User: I'm looking at a helical surface where a greasy strip of methionine, valine and leucine is hemmed in by lysines. A binder has to cover the oily part without leaving its own polar groups unpaired or putting positive charge beside those lysines. The target is the DUF4363 domain-containing protein from a Pyrinomonadaceae bacterium, and the starting binder is a nanobody. Residues are numbered sequentially along each chain, not by an antibody scheme.

Target sequence: MKKLLLPIALLSCLAFAGCSKDAEIESFITEFETVTQTMTSKIESGDAEGAKKVFDEKKESLKASWDGIKGARGFQVSEESKKKLMASVTKNVTALSGAVMKGAMKGGNANDMKSLLKEYQDIFKM

Starting nanobody: DVQLVESGGGLVQPGGSLRLSCAASESILGIANMAWYRQGPGEQRELVAVIFSDGSTGYADSVKGRFTISRDNAKNMVYLLMSNLRPEDTAVYYCNRGWEEPWGQGTQVTVSS

Modelled complex:
Amino acid sequence: MKKLLLPIALLSCLAFAGCSKDAEIESFITEFETVTQTMTSKIESGDAEGAKKVFDEKKESLKASWDGIKGARGFQVSEESKKKLMASVTKNVTALSGAVMKGAMKGGNANDMKSLLKEYQDIFKM
Amino acid sequence: DVQLVESGGGLVQPGGSLRLSCAASESILGIANMAWYRQGPGEQRELVAVIFSDGSTGYADSVKGRFTISRDNAKNMVYLLMSNLRPEDTAVYYCNRGWEEPWGQGTQVTVSS
């Protein structure tokens, strides 16, 4: 019963082409920020391998979610949601990049952190 | 896309000074981390200085006290003032917001007597 209610609600939204993409954007922001904050914390503590593991576990979900929202136009997306999305992406990319730069200046495993940052940034490329 | 162009390199004697410039094509410098990197022959690029989005700075131990990174957001410029240069500072210097492709051409710094 509980499982049926959740899938029905999701399918109903997908079945109506005019449904707002705002919920998908909020879902992306939540997952994206959670993943990024976890990766940043691990990099700041010197755990680049742990940060990579977190990213690898979530990268396909993040890519799929991003692909579903990046082309949204018209009535599907409010201007508020667009602004939130852009602010979230900018803030979190800047935070992770900063953590990687701090780690690289300490002379640790900078190559692993640089490679991870490149893969992370590639989510936003076609 | 932000375009970044490095300049200001040259040949100097040990103990000399240079100021490197990084011109950005857009006014997003105030919300991004900006950094200088260098690459010696056969080596990977290494981070030497960063100015973070909050204005704080960081330096590699090998350049601390000799190099100063700064930015001028009104001119879309980032600078690296290099003082008391040593032969081991010889490298191609690049600016970047991270390790983002494509890199600029860089600017050569050669410290030799």
């Amino acid at each position: 019963m509980k499982k049926l209610l959740l899938p029905i609600a999701l399918l109903s939204c997908l079945a109506f082409a005019g449904c707002s993409k705002d919920a998908e954007i909020e879902s992306f922001i939540t997952e994206f920020e959670t993943v990024t904050q976890t990766m940043t914390s691990k990099i700041e503590s010197g755990d680049a391998e742990g940060a990579k593991k977190v990213f690898d576990e979530k990268k396909e979900s993040l890519k799929a979610s991003w692909d579903g929202i990046k082309g949204a136009r018209g009535f599907q997306v409010s201007e508020e949601s667009k602004k939130k999305l852009m602010a979230s992406v900018t803030k979190n990319v800047t935070a992770l990049s900063g953590a990687v730069m701090k780690g690289a200046m300490k002379g640790g495993n900078a190559n692993d952190m640089k490679s991870l940052l490149k893969e992370y940034q590639d989510i936003f490329k076609m | 896309d932000v375009q970044l162009v490095e300049s200001g390199g040259g040949l100097v004697q040990p103990g000399g000074s240079l100021r490197l410039s990084c011109a950005a094509s857009e006014s997003i410098l105030g919300i991004a981390n900006m950094a200088w990197y260098r690459q010696g022959p056969g080596e990977q690029r290494e981070l030497v200085a960063v100015i973070f989005s909050d204005g704080s700075t960081g330096y590699a131990d090998s350049v601390k006290g000799r190099f100063t990174i700064s930015r001028d957001n009104a001119k879309n410029m980032v600078y690296l003032l290099m003082s008391n240069l040593r032969p081991e500072d010889t490298a191609v210097y690049y600016c970047n917001r991270g390790w983002e492709e494509p890199w600029g051409q860089g600017t050569q710094v050669t410290v030799s007597s």

How does the starting design meet that surface?

Model: Its structures are modelled, and every binding effect here is a computed prediction, scored on those modelled interfaces, not a measurement. In the model, the binder's Asn33 hydrogen-bonds through its side chain to the backbone of the target's Thr94 and also rests against the target's Met101. Binder Leu47 and Val50 add greasy contact around that methionine, Leu47 reaching the target's Met105 as well. Phe52 lies against the target's Gly98 and Lys102. In the third loop, Trp99 covers the target's Val100, Met101, Ala104 and Lys114, while Glu100 hydrogen-bonds to the target's Gln121.

User: Take the first loop. What does proline in place of Asn33 do?

Model: This variant is expected to reduce affinity greatly, so the starting design stays the running best. Asn33 gives the binder both a hydrogen bond to the target's Thr94 backbone and contact with the target's Met101. The model finds no reliable placement for Pro33. A likely reason is that proline's side chain has no polar group to replace the lost hydrogen bond.

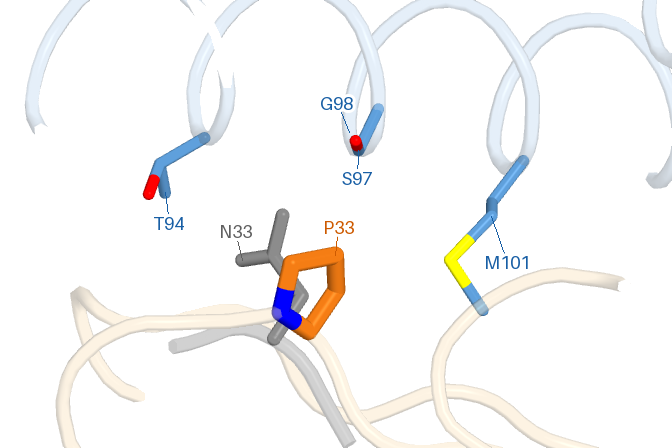
Proline (orange) in place of the binder's Asn33 (gray), with the target's Thr94, Ser97, Gly98 and Met101 in blue. Here and below, any dashes link polar atoms that lie close in one sampled model; a bond that most other predictions lack is treated as absent in the text.

User: And in the third loop, isoleucine in place of Glu100?

Model: It is expected to enhance affinity, and the swap is carried forward. Glu100 pairs with the target's Gln121; Ile100 instead sits against the target's Val93 and Ser97. The backbones of the binder's Trp99 and Glu101 now hydrogen-bond to Gln121, and that of Gly98 to the target's Ser97. Probably a greasy side chain suits the neighborhood of Val93 better than a charged one.

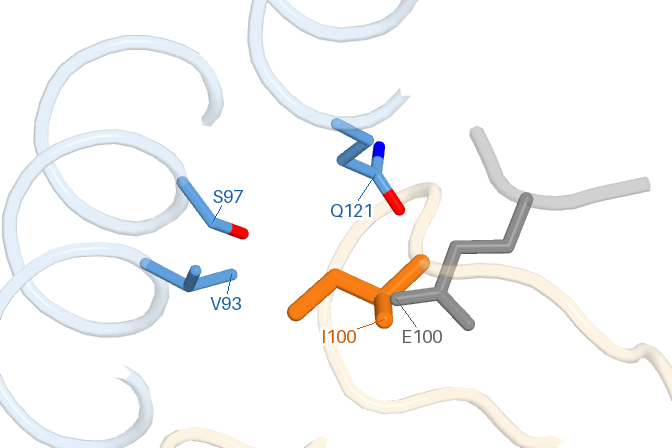
Isoleucine in place of the binder's Glu100, near the target's Val93, Ser97 and Gln121.

User: Now two swaps together: tyrosine in place of Gly58 and threonine in place of Gly98.

Model: A large loss of predicted affinity follows, and neither swap is kept. In the running best, binder Gly58 only grazes the target's Met105, while the backbone of Gly98 hydrogen-bonds to the target's Ser97. Neither new side chain is placed with confidence. The added bulk may be hard to fit, but the pair can't show which glycine matters more.

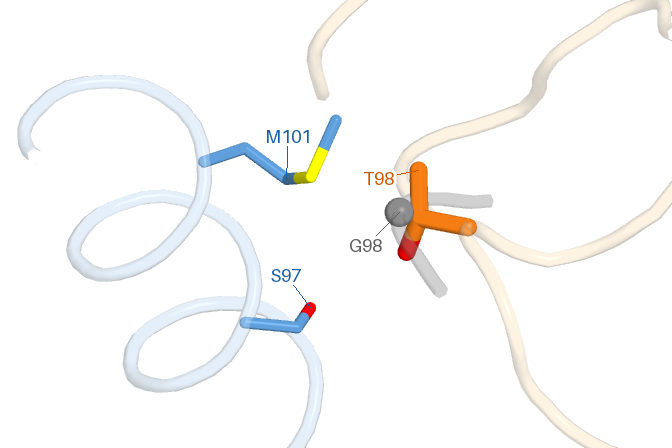
Threonine in place of the binder's Gly98, beside the target's Ser97 and Met101.

User: Back to Asn33. Aspartate is nearly the same size; what if it takes that place?

Model: Affinity is expected to fall sharply, and the running best is unchanged. Asn33 still holds the target's Thr94 backbone and touches Met101, whereas Asp33 has no dependable position in the model. Similar size evidently isn't enough here; the likely difference is that aspartate carries a charge where asparagine has a neutral amide.

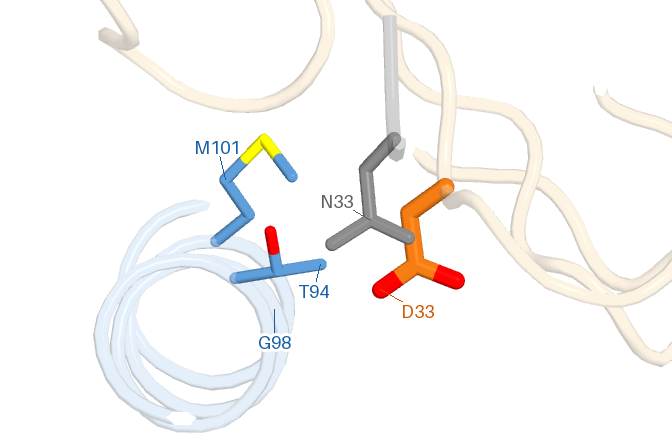
Aspartate in place of the binder's Asn33, with the target's Thr94, Gly98 and Met101.

User: What about phenylalanine in place of Trp99?

Model: This variant is expected to reduce affinity by a wide margin, so Trp99 stays. In the running best it lies over the target's Lys114 and Leu117, and its backbone hydrogen-bonds to the target's Gln121. Phe99 is not confidently placed. It is smaller and has no polar group on its ring, either of which might count, but the contacts alone don't settle it.

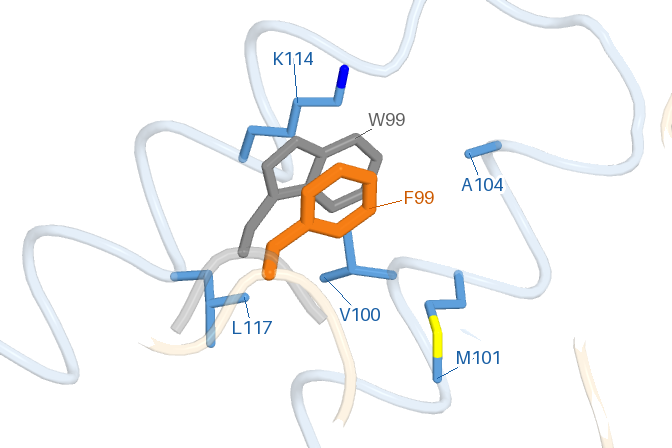
Phenylalanine in place of the binder's Trp99, around the target's Val100, Met101, Ala104, Lys114 and Leu117.

User: Phe52 sits close to a lysine. How does aspartate in its place fare?

Model: Much worse by prediction, and the swap is dropped. Phe52 covers the target's Gly98, Met101 and Lys102, and the model offers no trustworthy position for Asp52. A small charged side chain probably can't replace the aromatic surface lying over Met101, even with Lys102 nearby.

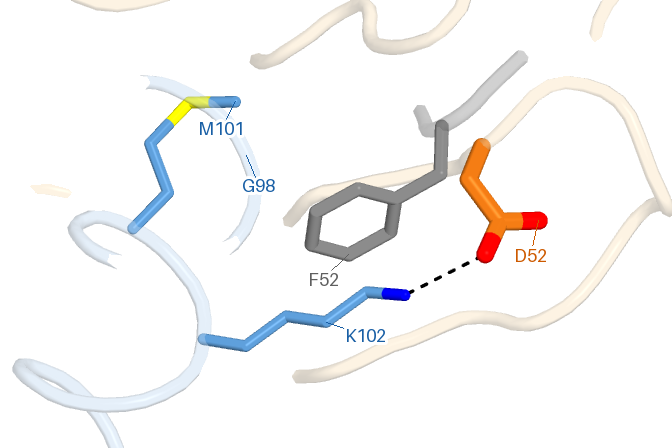
Aspartate in place of the binder's Phe52, with the target's Gly98, Met101 and Lys102.

User: Try tyrosine in place of Trp99.

Model: Tyrosine here is expected to enhance affinity, and it joins Ile100 in the running best. Tyr99 keeps the target's Lys114 and Leu117, adds Val100 and Met101, and retains the backbone hydrogen bond to Gln121. There are costs: binder Ile100 no longer rests on the target's Ser97, and Glu101 loses a salt bridge with the target's Lys125. The broader contact with greasy residues may outweigh them.

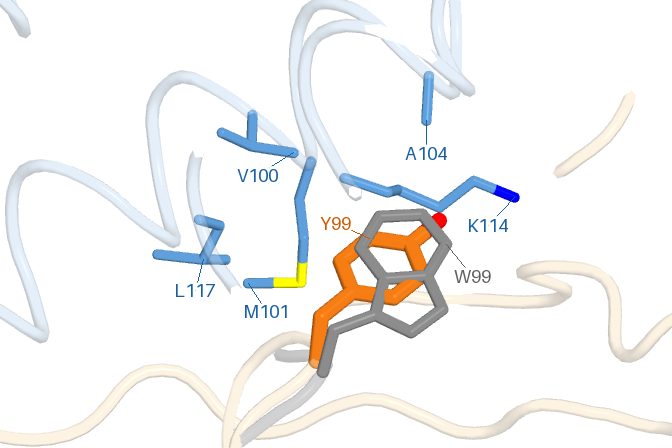
Tyrosine in place of the binder's Trp99, with the target's Val100, Met101, Ala104, Lys114 and Leu117.

User: Another pair: lysine in place of Ala32 and tyrosine in place of Gly98.

Model: The pair is expected to reduce affinity severely, and both swaps are left out. Ala32 lies at the edge of the target's Thr94, and Gly98 lightly meets the target's Ser97, Met101 and Leu117. Neither replacement gets a confident position. Tyrosine may be too large for the tight spot at 98, though the added lysine could share the blame.

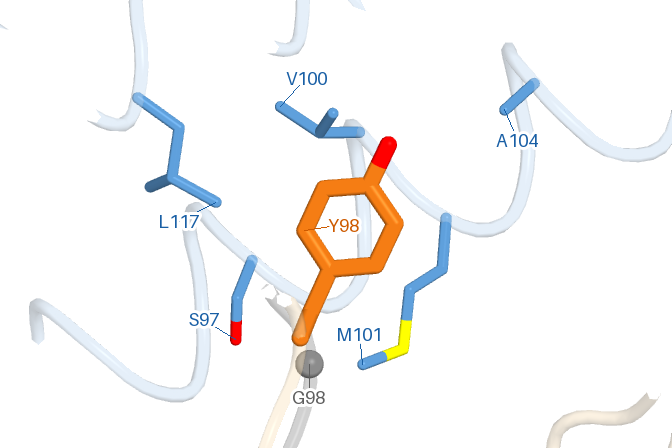
Tyrosine in place of the binder's Gly98, near the target's Ser97, Val100, Met101, Ala104 and Leu117.

User: How about leucine in place of Gly58 together with glutamine in place of Glu101?

Model: Affinity is expected to stay about the same, so the running best stands. Leu58 gains contact with the target's Lys102 and Met105, while Gln101 loses the backbone hydrogen bond that Glu101 makes to the target's Gln121. Perhaps gain and loss cancel, but the two effects can't be separated here.

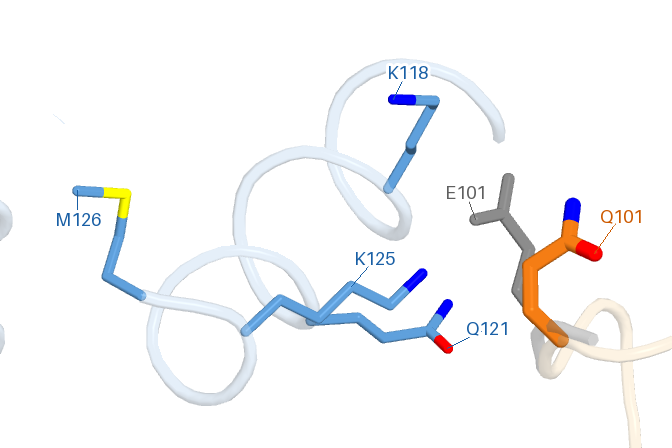
Glutamine in place of the binder's Glu101, with the target's Lys118, Gln121, Lys125 and Met126.

User: The third loop has changed since aspartate was tried at 33. Does aspartate in place of Asn33 behave differently now?

Model: No, a large drop in affinity is still expected, and Asn33 stays. This time Asp33 is placed and keeps its contact with the target's Met101, but the hydrogen bond to the Thr94 backbone is gone. That points to the lost hydrogen bond as the probable cause.

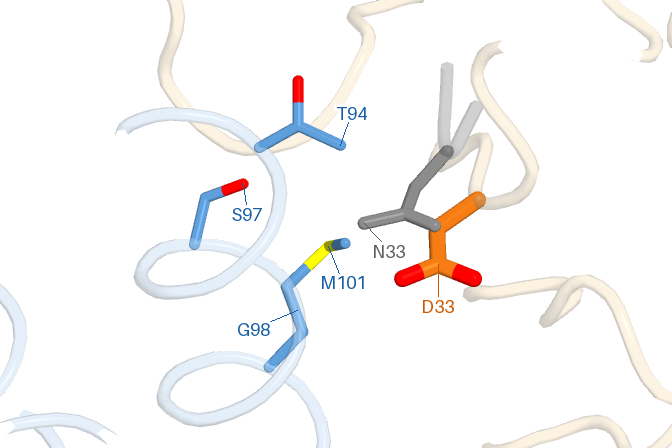
Aspartate in place of the binder's Asn33 in the updated design, with the target's Thr94, Ser97, Gly98 and Met101.

User: In the second loop, consider isoleucine in place of Thr57 and aspartate in place of Gly58.

Model: Together they are expected to enhance affinity, and both enter the running best. Position 57 has no steady contact with the target before or after. Asp58 rests against the target's Met105, which Gly58 only grazes, and binder Glu101 regains its salt bridge with the target's Lys125. A negative charge plausibly suits this lysine-rich surface, but neither swap has been tested alone.

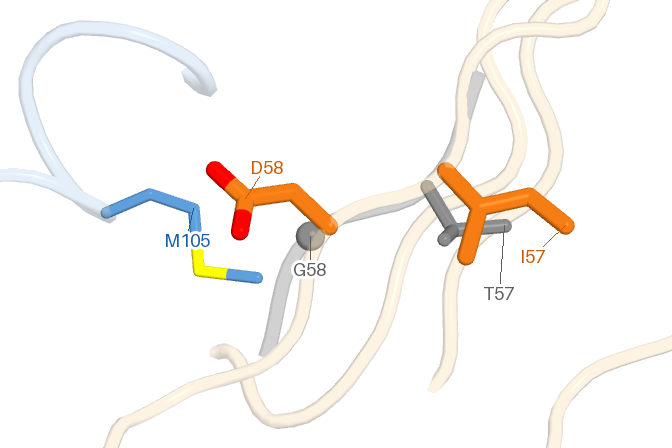
Isoleucine in place of the binder's Thr57 and aspartate in place of Gly58, near the target's Met105.

User: What if leucine replaces Ala32 while lysine replaces Phe52?

Model: The prediction is a heavy loss of affinity, and neither swap is kept. Leu32 just reaches the target's Thr90 and Thr94. Lys52 holds no steady contact, where Phe52 covers the target's Gly98, Met101 and Lys102. Losing that aromatic cover is the likelier problem, though the leucine comes along with it.

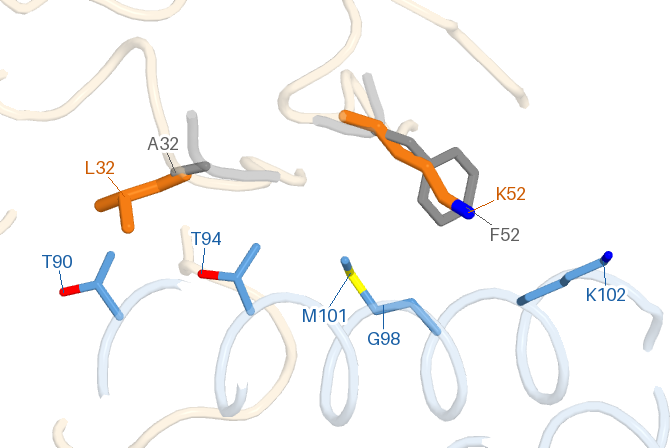
Leucine in place of the binder's Ala32 and lysine in place of Phe52, with the target's Thr90, Thr94, Gly98, Met101 and Lys102.

User: And arginine in place of Gly98 with phenylalanine in place of Tyr99?

Model: This variant is expected to reduce affinity strongly, so Gly98 and Tyr99 remain. Phe99 touches more of the target than Tyr99 does, adding Ala104 and Leu117, and binder Ile100 gains Lys114 and Lys118. Yet the backbone hydrogen bonds from 99 and 101 to the target's Gln121 disappear, as does Glu101's salt bridge with Lys125. Arginine's positive charge may sit poorly among the lysines, but the swaps aren't separated.

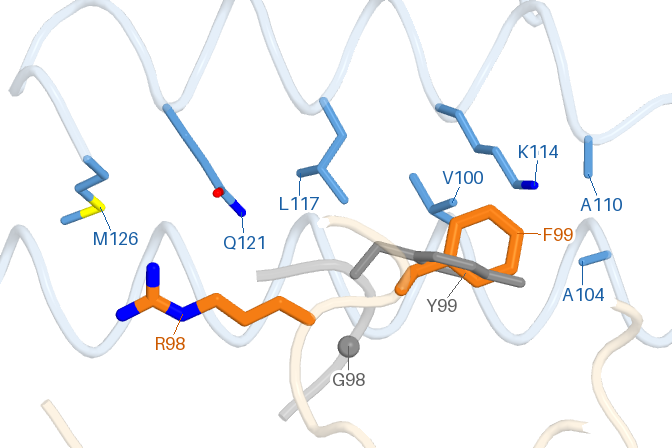
Arginine in place of the binder's Gly98 and phenylalanine in place of Tyr99, with the target's Val100, Ala104, Ala110, Lys114, Leu117, Gln121 and Met126.

User: Does arginine in place of Gly30 matter?

Model: Hardly: predicted affinity is about the same, and Gly30 is retained. Neither residue makes a steady contact with the target, so this position probably lies too far out to have much effect.

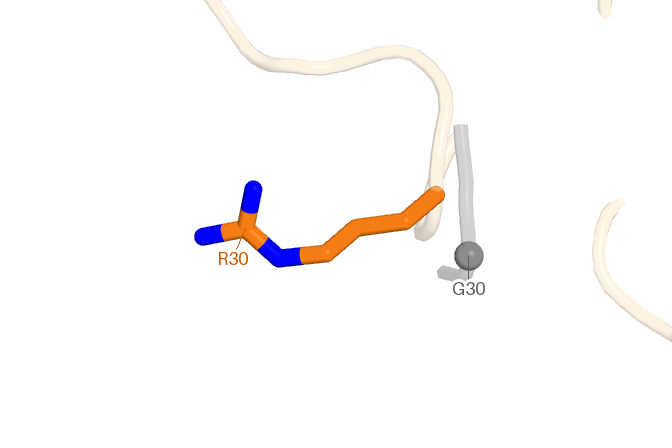
Arginine in place of the binder's Gly30, with no target residue close enough to be drawn.

User: Serine is small, polar and uncharged. What happens with it in place of Asn33?

Model: Affinity is again expected to fall a long way, and the running best keeps Asn33. Ser33 only skims the target's Thr94 and Met101, without the hydrogen bond or the firmer contact asparagine makes. Its shorter side chain is a reasonable explanation.

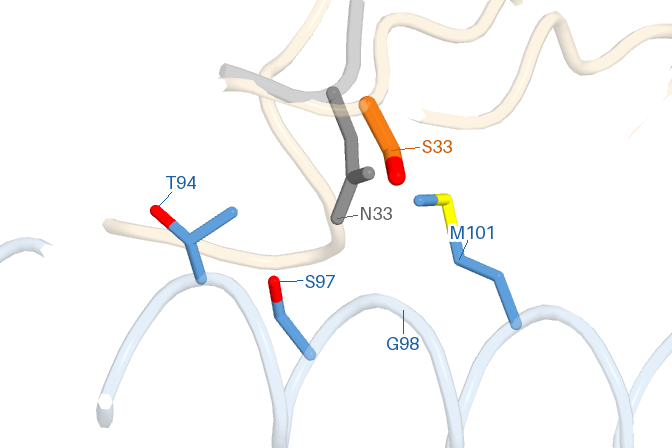
Serine in place of the binder's Asn33, with the target's Thr94, Ser97, Gly98 and Met101.

User: Position 98 has been changed only alongside other residues. What does leucine in place of Gly98 do alone?

Model: Alone, it is expected to reduce affinity greatly, so the glycine stays. Gly98 sits lightly against the target's Ser97, Met101 and Leu117; Leu98 has no confident placement. Even a greasy side chain seems unwelcome beside these partly greasy neighbors, which suggests that size is the difficulty.

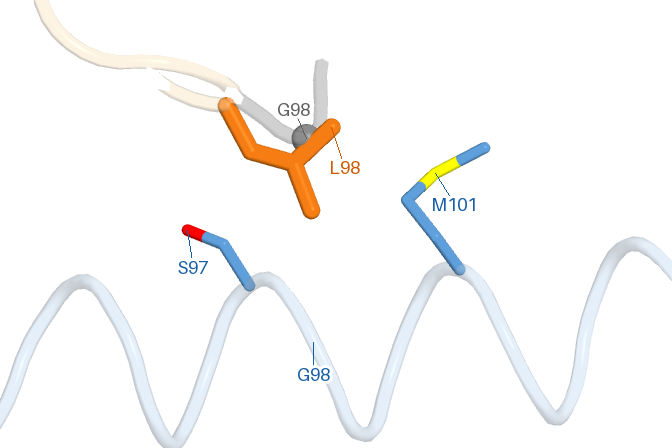
Leucine in place of the binder's Gly98, with the target's Ser97, Gly98 and Met101.

User: Then tryptophan in place of Tyr59, plus aspartate in place of Gly98?

Model: A large reduction in affinity is expected, and both are rejected. Asp98 does form hydrogen bonds to the target's Thr94 and Ser97, and its backbone bonds to Gln121. But binder Val50 loses the target's Met101, and Tyr99 loses Val100 and Met101. The new polar contacts probably don't repay that lost greasy contact. Trp59, like Tyr59, only brushes the target's Met105.

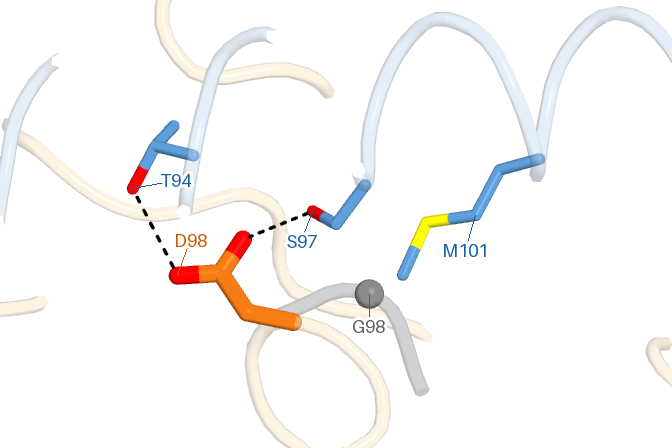
Aspartate in place of the binder's Gly98, with the target's Thr94, Ser97 and Met101.

User: Consider alanine in place of Ile31 with isoleucine in place of Met34.

Model: No real change in affinity is expected, and neither swap is adopted. Residue 31 grazes the target's Thr94 either way, and residue 34 has no steady contact in either form. With so little touching the target, a flat result is unsurprising.

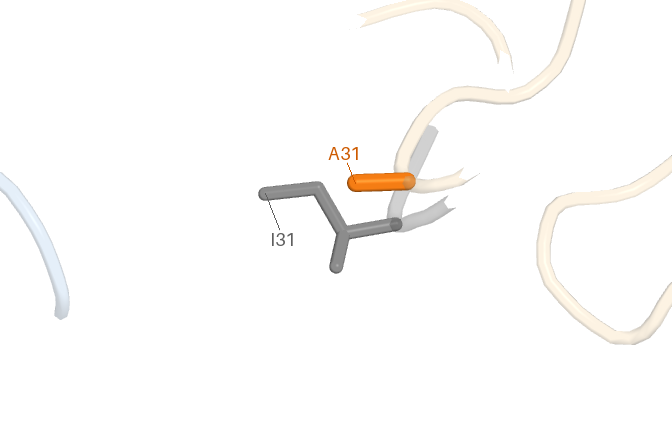
Alanine in place of the binder's Ile31, with no target residue close enough to be drawn.

User: And proline in place of Ala32, by itself?

Model: Predicted affinity stays about level, so Ala32 remains. Its slight touch on the target's Thr94 is lost with Pro32, and that contact was probably too small to matter.

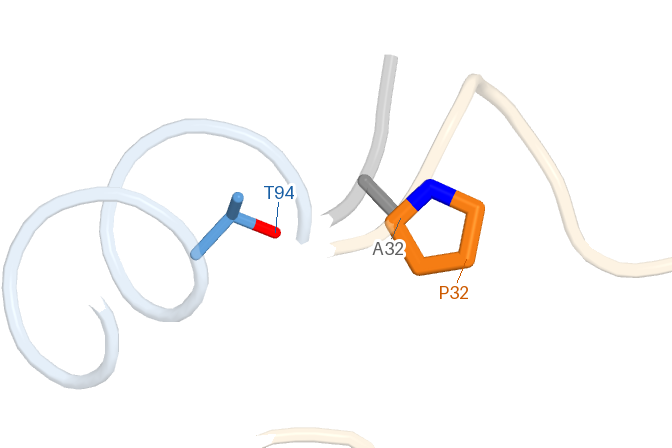
Proline in place of the binder's Ala32, beside the target's Thr94.

User: Which design does that leave?

Model: The one with Ile57, Asp58, Tyr99 and Ile100. Its affinity is predicted to be far better than the starting design's, though whether it really binds is unknown.

Final nanobody: DVQLVESGGGLVQPGGSLRLSCAASESILGIANMAWYRQGPGEQRELVAVIFSDGSIDYADSVKGRFTISRDNAKNMVYLLMSNLRPEDTAVYYCNRGYIEPWGQGTQVTVSS

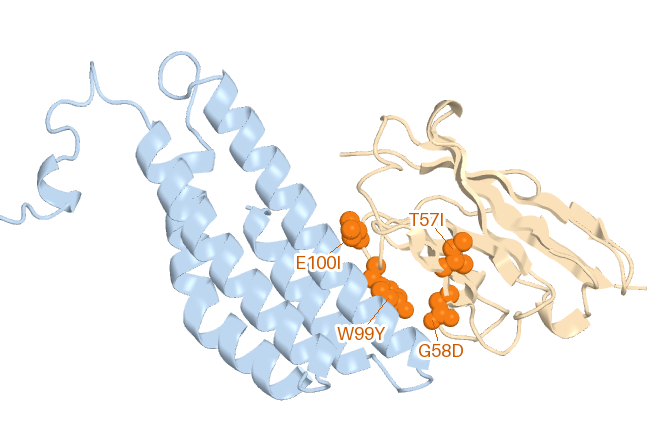
The whole final complex, target in pale blue and nanobody in pale orange, with the side chains that differ from the start shown as orange spheres.

User: So what does this target want from a binder?

Model: The predictions favor asparagine at 33, holding the target's Thr94 backbone while touching Met101; proline, aspartate and serine all fare far worse. They favor an aromatic residue at 52 over Gly98, Met101 and Lys102. Aspartate alone is strongly disfavored there, and lysine fares no better in a pair. Leu47 and Val50 complete the greasy cover around Met101, though neither has been varied.

At 99, tyrosine is favored over tryptophan, and phenylalanine does badly both times, once alongside arginine at 98. Tyrosine and tryptophan each carry a polar group on an aromatic side chain, which may be what phenylalanine lacks. At 98, keep glycine: leucine fails alone in the predictions, and threonine, tyrosine, arginine and aspartate all fail in pairs. Isoleucine is favored over glutamate at 100.

Acidic side chains look useful near the lysines. Glu101 forms salt bridges with the target's Lys118 and Lys125 in the final model, and Asp58 belongs to a favorable pair, though its own share is unproven. What to avoid is bulk at 98, and charge in place of Asn33 or Phe52. Positions 30, 31 and 34 offer little leverage, and 32 tolerates proline.